# Shaping an antibody Fv against a Cro/CI family regulator

The starting design is an antibody Fv that takes up no well-defined position on its target, a Cro/CI family transcriptional regulator from Xanthomonadales. All structures and binding outcomes here are predictions, with no measurements behind them.

Target sequence: MDIHPITKAEAIAAYGGNASALARALGITPSAIYQWPEGPVAEVHALKLRFVLKPDVFGQMGQGTGSEAA

Starting design: VH: EVQLVESGGGLVQPGGSLRLSCAASGFTSDIYLYHWVRQAPGKGLEWVARILSDGSDTRYADSVKGRFTISADTSKNTAYLQMNSLRAEDTAVYYCSRFEVEEYKLRQVWGQGTLVTVSS VL: DIQMTQSPSSLSASVGDRVTITCRASQDVGFFLAWYQQKPGKAPKLLIYSYDTLASGVPSRFSGSRSGTDFTLTISSLQPEDFATYYCQQFFGSPYTFGQGTKVEIK

A model of the two together, with the target as the first chain:
């Protein structure tokens, strides 16, 4: 599968740079997000972001408009 | 068990209104994306609208914009489709659905549909 | 709006046959294509998402592939329960359009 991974930075950016808003949407704490490594988020969060929370945002990102995750 | 049950369909005259409900049961998580999809008799599927279960972030098909309003009530685990200014071409079975994440895979739950008939 | 064109509109096949169904997008939708199965009088059932990933509980005889804007659903060995109509749907962006459907009839 060649889906572009969603990075921590991209996930936070989709919520206006507000990690607390992202945490509320995912049902986790902001502390959990701060502890995420840089780079791709866990698949459970990527599925929620793509199919539940921000389908129009992360659908378009999968078209390769950005570079590979850093 | 996760279930979705649609209700509110029926026979209505052109220009009339109906409100469909999609009641969710057996769920344990807080936020979901509800979709409405319709199917005219003998025809294919047509996406209609979507909403987050907290009542935010709506999108509509162009064919229903300005006439249909999707809403959700988190306290009742129910999504709604208010249909105004109904036309004969709105005659269809209306399904609600929502995505679930299970064991790192996607699953989608559908109701059994509710029939809306708009007769001229 | 992104248009999804399925072919063929219908086909007949025997149990055990390999069946292929094609869906073409009017513009690049990346990987955001789903396949559905619908039996008469029933709601659709998700088979494949992200063009090639099996949904939970879907048998491995179903597979999906992509070449540019052309997407293919394959049933490697058709079973009696696979008699149904199949739809593709793009999830690249709203409106999330469906193909017109392909009816699979078992001889």

H: and L: mark the binder's heavy and light chains, each numbered sequentially, and target residues carry no prefix. Each mutant is built from, and compared with, the best design so far.

## H:V101N/H:Y104M/H:L106S/L:F32M

These mutations replace three hydrophobic residues in CDR-H3 and one in CDR-L1, none with a known target partner. The mutant ranks worse. Its placement remains uncertain, so contacts offer no explanation.

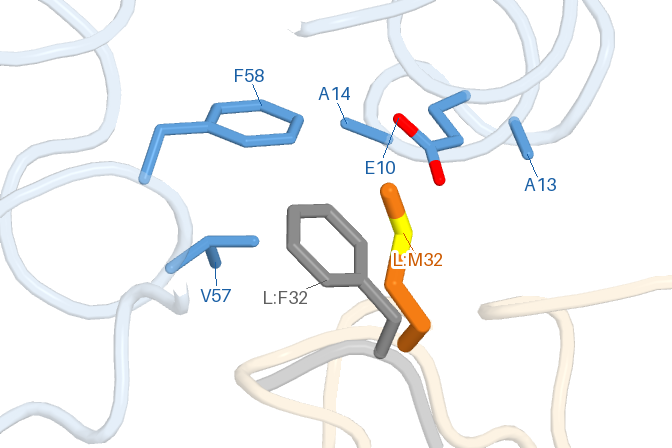
L:F32M near target V57 and F58, with the old binder laid onto the new pose, the old side chain gray, the new one orange and the target blue. Throughout, dashed lines are the polar contacts of just the one model drawn; the text goes by what most predictions agree on, which may be fewer bonds.

## H:Y32I/H:L33T/H:R59Y

Two CDR-H1 residues become β-branched and a CDR-H2 arginine loses its charge, again at positions without established contacts. Predicted affinity decreases. No reliable pose emerges to show why.

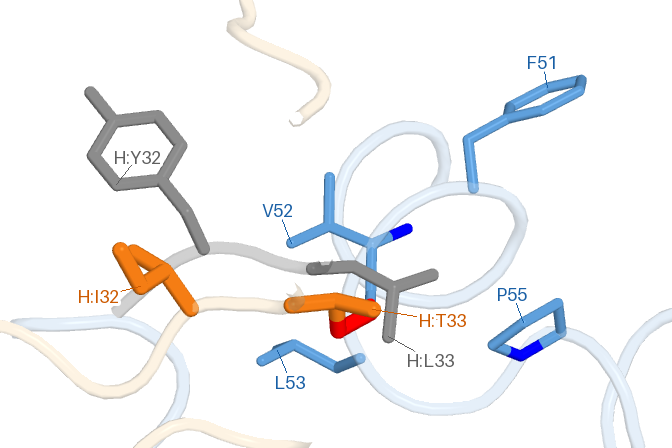
H:L33T and H:Y32I with target F51, V52, L53 and P55.

## H:L52M/L:S94A

A CDR-H2 leucine becomes a more flexible methionine, and a CDR-L3 serine gives up its hydroxyl. Neither has a defined partner in the starting design. The mutant comes out behind in the prediction, still without a settled position.

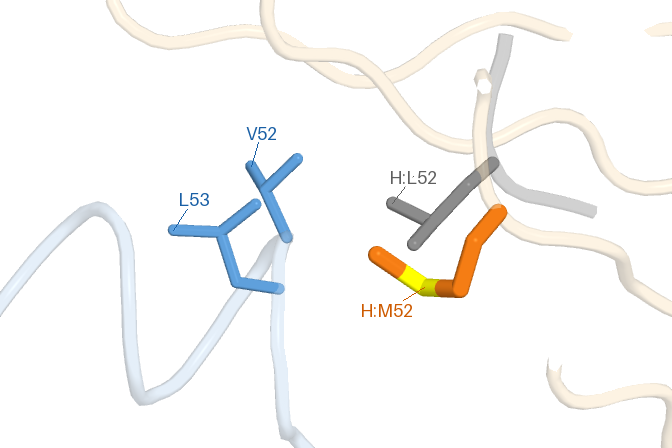
H:L52M with target V52 and L53.

## H:L33G/H:F99T/H:V101I/L:Y96F

Two heavy-chain side chains shrink, another grows, and a CDR-L3 tyrosine loses its hydroxyl. Their earlier contacts are unknown. The mutant ranks about level and is not kept.

An interface does appear: H:I101 lies against L47, K48 and F51 on a target helix, while H:G33 and H:T99 graze V52. A defined pose alone evidently does not raise the ranking.

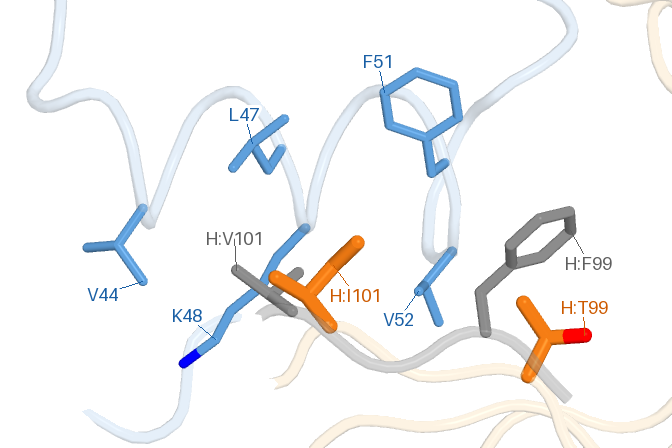
H:V101I and H:F99T with target V44, L47, K48, F51 and V52.

## H:S53N/H:F99L/L:G93R

The starting design, still unplaced, receives an asparagine in CDR-H2, a leucine in CDR-H3 and an arginine in CDR-L3. Predicted affinity increases, and all three mutations carry forward.

H:L99 rests against F51, L:R93 brushes D56 and Q60, and H:N53 finds no lasting partner. Leucine may fit beside the target's ring more easily than phenylalanine does, though its contribution is not isolated.

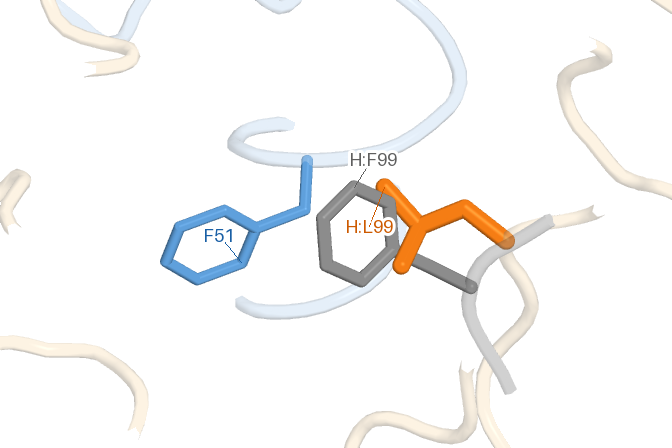
H:F99L with target F51.

## H:I31V/H:L33S/L:F32L/L:Y96W

In CDR-H1, H:I31 contacts K48 and L53, and H:L33 contacts V52. L:F32 lies against R50, F51 and G59, while L:Y96 hydrogen-bonds to D56. The mutant ranks better and becomes the best design so far.

H:V31 adds L26 to its partners, H:S33 skims F51 and V52, L:L32 keeps F51 and G59, and L:W96 settles on P55. Framework residue L:Y49 also reaches F51. Smaller side chains may let the helix seat more comfortably, outweighing the loss of the hydrogen bond and of a salt bridge between H:R50 and D56.

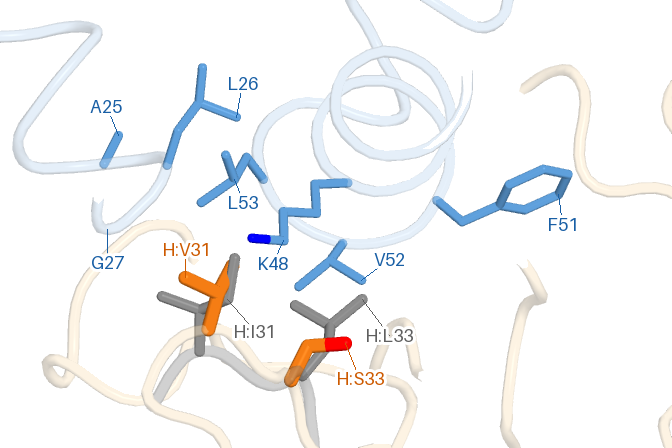
H:I31V and H:L33S with target L26, K48, F51, V52 and L53.

## H:S33F/L:L32Y/L:S94N

Aromatic rings replace H:S33, lightly touching F51 and V52, and L:L32, which meets F51 and G59. L:S94 hydrogen-bonds to D56 through both backbone and side chain. By the model, this mutant is far less likely to bind, and it is dropped.

Some contacts look attractive: H:F33 presses on V52, L:Y32 hydrogen-bonds to the backbone of F58 and G59, and H:R50 regains its salt bridge. However, L:N94 lacks the backbone bond, L:Y49 leaves F51, and H:D57 approaches the like-charged D56. The rings may be forcing a less favorable fit.

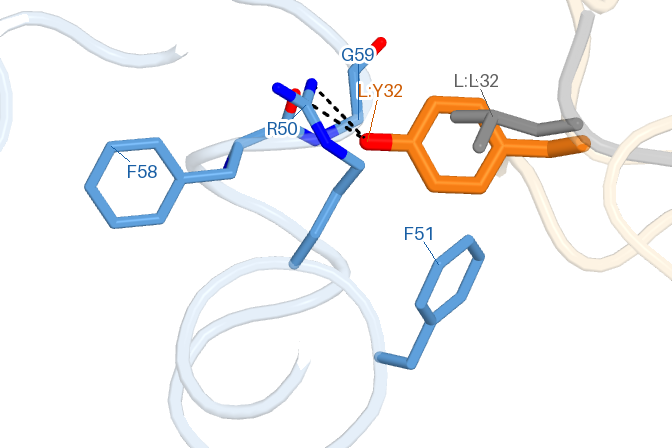
L:L32Y with target R50, F51, F58 and G59.

## H:E100K/L:L32W/L:Y51S/L:F92W

H:E100, which grazes V52, reverses its charge, and L:Y51, against M1, shrinks. Tryptophans replace L:L32, beside F51 and G59, and L:F92, along G59, Q60 and Q63. Predicted affinity falls sharply, and the mutant is discarded.

The pose becomes uncertain. Crowding near G59 is plausible and would fit the tyrosine result at L:32, but the other mutations could equally be responsible.

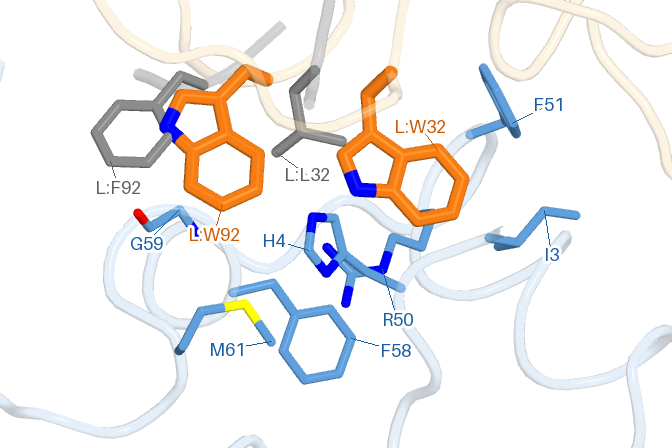
L:L32W and L:F92W with target R50, F51, F58 and G59.

## L:F31W/L:F91Q/L:R93L/L:W96I

L:F31 contacts I3 and R50. In CDR-L3, L:F91 meets F51, L:R93 brushes D56 and Q60, and L:W96 covers P55. Predicted binding is essentially unchanged, so the best design so far stands.

L:W31 contacts I3 and M61 and forms a backbone hydrogen bond with G59, while L:L93 leans on D56. These gains may be offset by L:Q91 leaving F51 and L:I96 losing steady contact altogether.

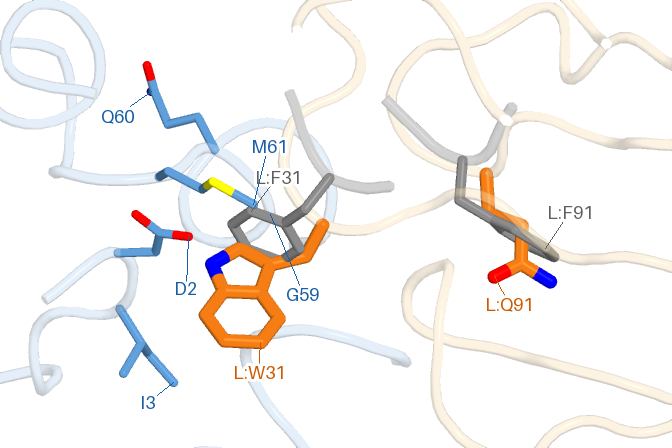
L:F31W and L:F91Q with target I3, G59, Q60 and M61, the old binder laid onto the new pose.

## H:Y104S/L:F31S

Serines replace two aromatics, H:Y104 against V44 and L:F31 against I3 and R50. The pair is predicted to improve binding, and both are retained.

H:S104 only skims E43, V44 and L47, and L:S31 hydrogen-bonds to the backbone of D2, although L:L32 slips off F51. These outlying positions apparently need no rings, and a small hydroxyl side chain may suit the exposed backbone of the target's N-terminal loop.

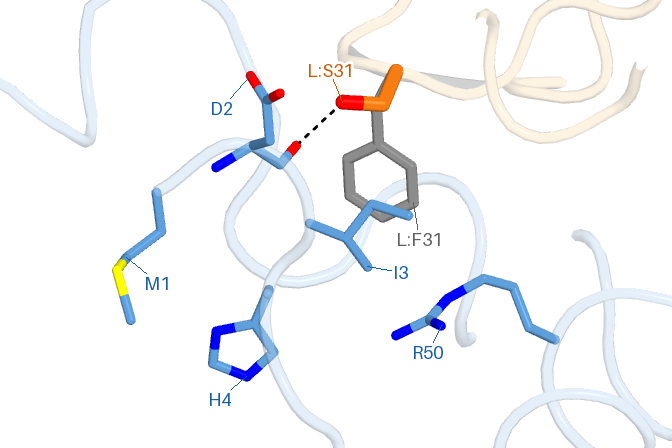
L:F31S with target D2, I3 and R50.

## H:D57N/H:L99K/H:S104G/L:R93P

H:L99 sits against F51, and L:R93 now lies along Q60. H:D57 lightly touches L53 and P55, as H:S104 does E43, V44 and L47. The mutant comes out far behind in the prediction and is set aside.

All four new residues make only glancing contact. H:V101 also loses V44, and L:F92 loses Q63. A charged lysine beside hydrophobic F51 and V52 is a likely cost, and proline may distort CDR-L3.

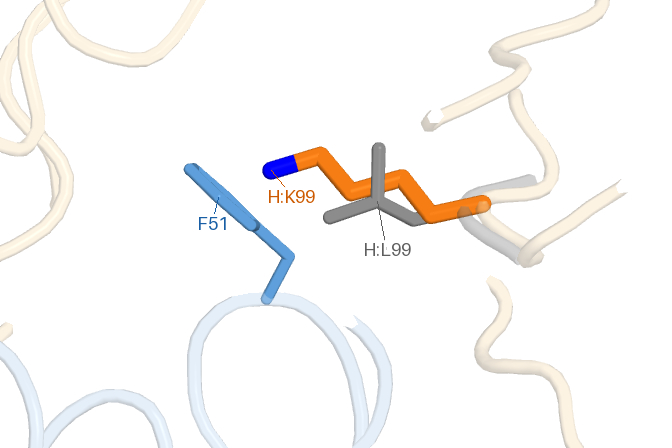
H:L99K with target F51.

## H:L52V/H:L99M/L:S50D/L:F91M

H:L52 contacts V52 and L53, H:L99 and L:F91 both meet F51, and L:S50 in CDR-L2 grazes I3 and F51. The ranking hardly moves, and these mutations are not adopted.

Both methionines keep contact with F51, suggesting some latitude among nonpolar side chains. L:D50 forms a salt bridge with target R50, and H:R50 forms one with D56. Perhaps balancing this, H:V52 no longer reaches target V52, and H:R50 loses its hydrogen bond to that residue's backbone.

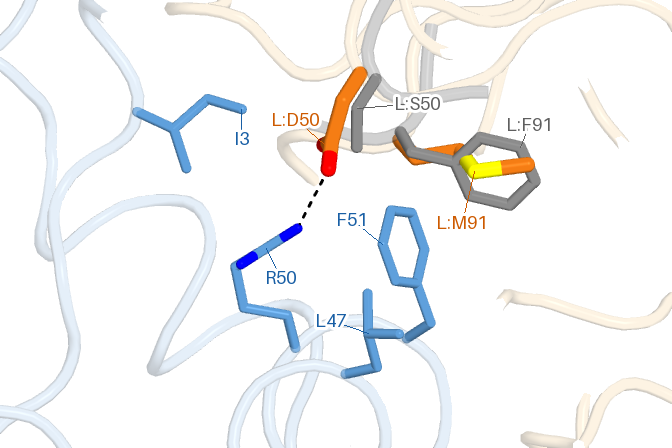
L:S50D and L:F91M with target I3, L47, R50 and F51.

## H:D54E/H:D57E/L:F92Y

Two CDR-H2 aspartates lengthen: H:D54, with no steady partner, and H:D57, just touching L53 and P55. L:F92, along G59, Q60 and Q63, gains a hydroxyl. Predicted affinity stays about the same, and the mutant is not carried forward.

H:E54 remains free, L:Y92 keeps the same partners, and H:E57 forms a salt bridge with K54. Such ion pairs often add little because their charges are already well solvated by water.

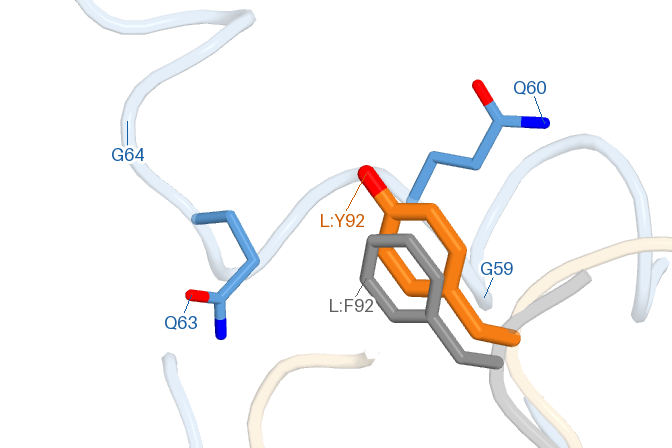
L:F92Y with target G59, Q60 and Q63.

## L:G30S/L:Y51A/L:F91L

L:G30 has no persistent contact, L:Y51 now hydrogen-bonds to D2, and L:F91 lies against F51. The mutant comes out ahead in the prediction and becomes the best design so far.

L:S30 brushes D2, I3 and Q63, while L:A51 gives up its target contact. L:L91 holds F51, and L:L32 gains both I3 and F51. Trimming the rings may allow closer hydrophobic packing, though no single mutation can take the credit.

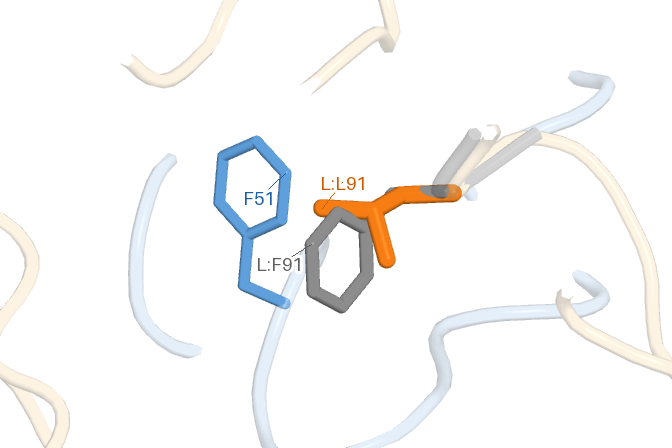
L:F91L with target F51.

## H:Y32E/H:S33G/H:V101A/L:Y49W

H:V101 nestles against V44, L47 and K48. The others touch lightly: H:Y32 at V52, H:S33 at F51 and V52, and L:Y49 at L47 and F51. The mutant ranks far worse and is not kept.

It no longer has a dependable pose. Alanine may be too short to fill valine's place on the helix, while the new charge or the larger framework ring could also interfere.

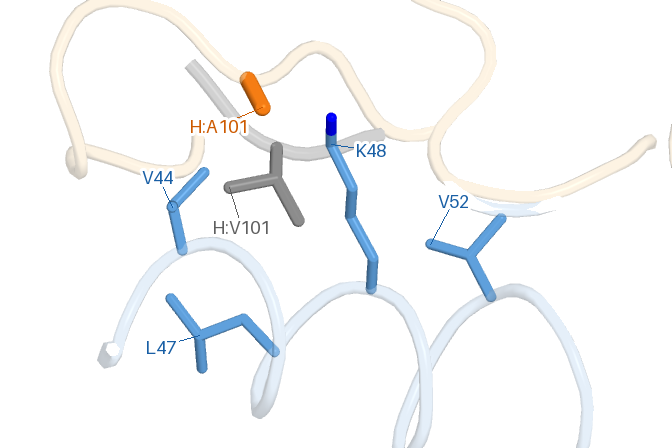
H:V101A with target V44, L47, K48 and V52, the mutant laid onto the earlier design's pose.

## What the target wants from a binder

The best design overall is the one completed by L:G30S/L:Y51A/L:F91L. It also carries H:I31V/H:L33S/H:S53N/H:F99L/H:Y104S and L:F31S/L:F32L/L:G93R/L:Y96W. It ranks far better than the start, with a confidently predicted interface.

Final design: VH: EVQLVESGGGLVQPGGSLRLSCAASGFTSDVYSYHWVRQAPGKGLEWVARILNDGSDTRYADSVKGRFTISADTSKNTAYLQMNSLRAEDTAVYYCSRLEVEESKLRQVWGQGTLVTVSS VL: DIQMTQSPSSLSASVGDRVTITCRASQDVSSLLAWYQQKPGKAPKLLIYSADTLASGVPSRFSGSRSGTDFTLTISSLQPEDFATYYCQQLFRSPWTFGQGTKVEIK

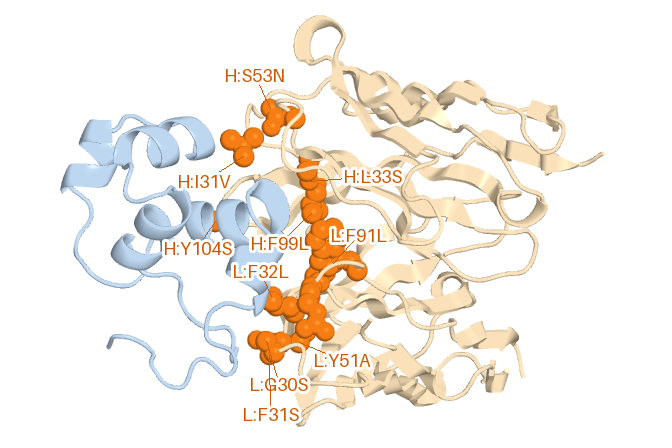
The whole final complex, with the target pale blue, the binder pale orange and side chains that differ from the start as orange spheres.

The predictions favor medium-sized aliphatic side chains around target F51, supplied by leucines at H:99, H:106, L:32 and L:91. H:V101 extends this surface over V44, L47 and K48, while H:V31 and H:L52 flank L53. Aromatics sit further along, with L:W96 on P55 and L:F92 against G59, Q60 and Q63.

Polar groups complete the modelled interface. H:R50 hydrogen-bonds to the backbone of V52 and L53, H:R59 forms a salt bridge with D56, L:S94 hydrogen-bonds to D56, and L:D28 does so to Q63. Small serines suit H:33, H:104 and L:31.

The predictions argue against large rings at H:33 and L:32, a charge at H:99, and a shorter or polar residue at H:101, though each was tested only alongside other mutations. Extra salt bridges bring no clear predicted gain, so the hydrophobic fit around F51 appears to deserve priority.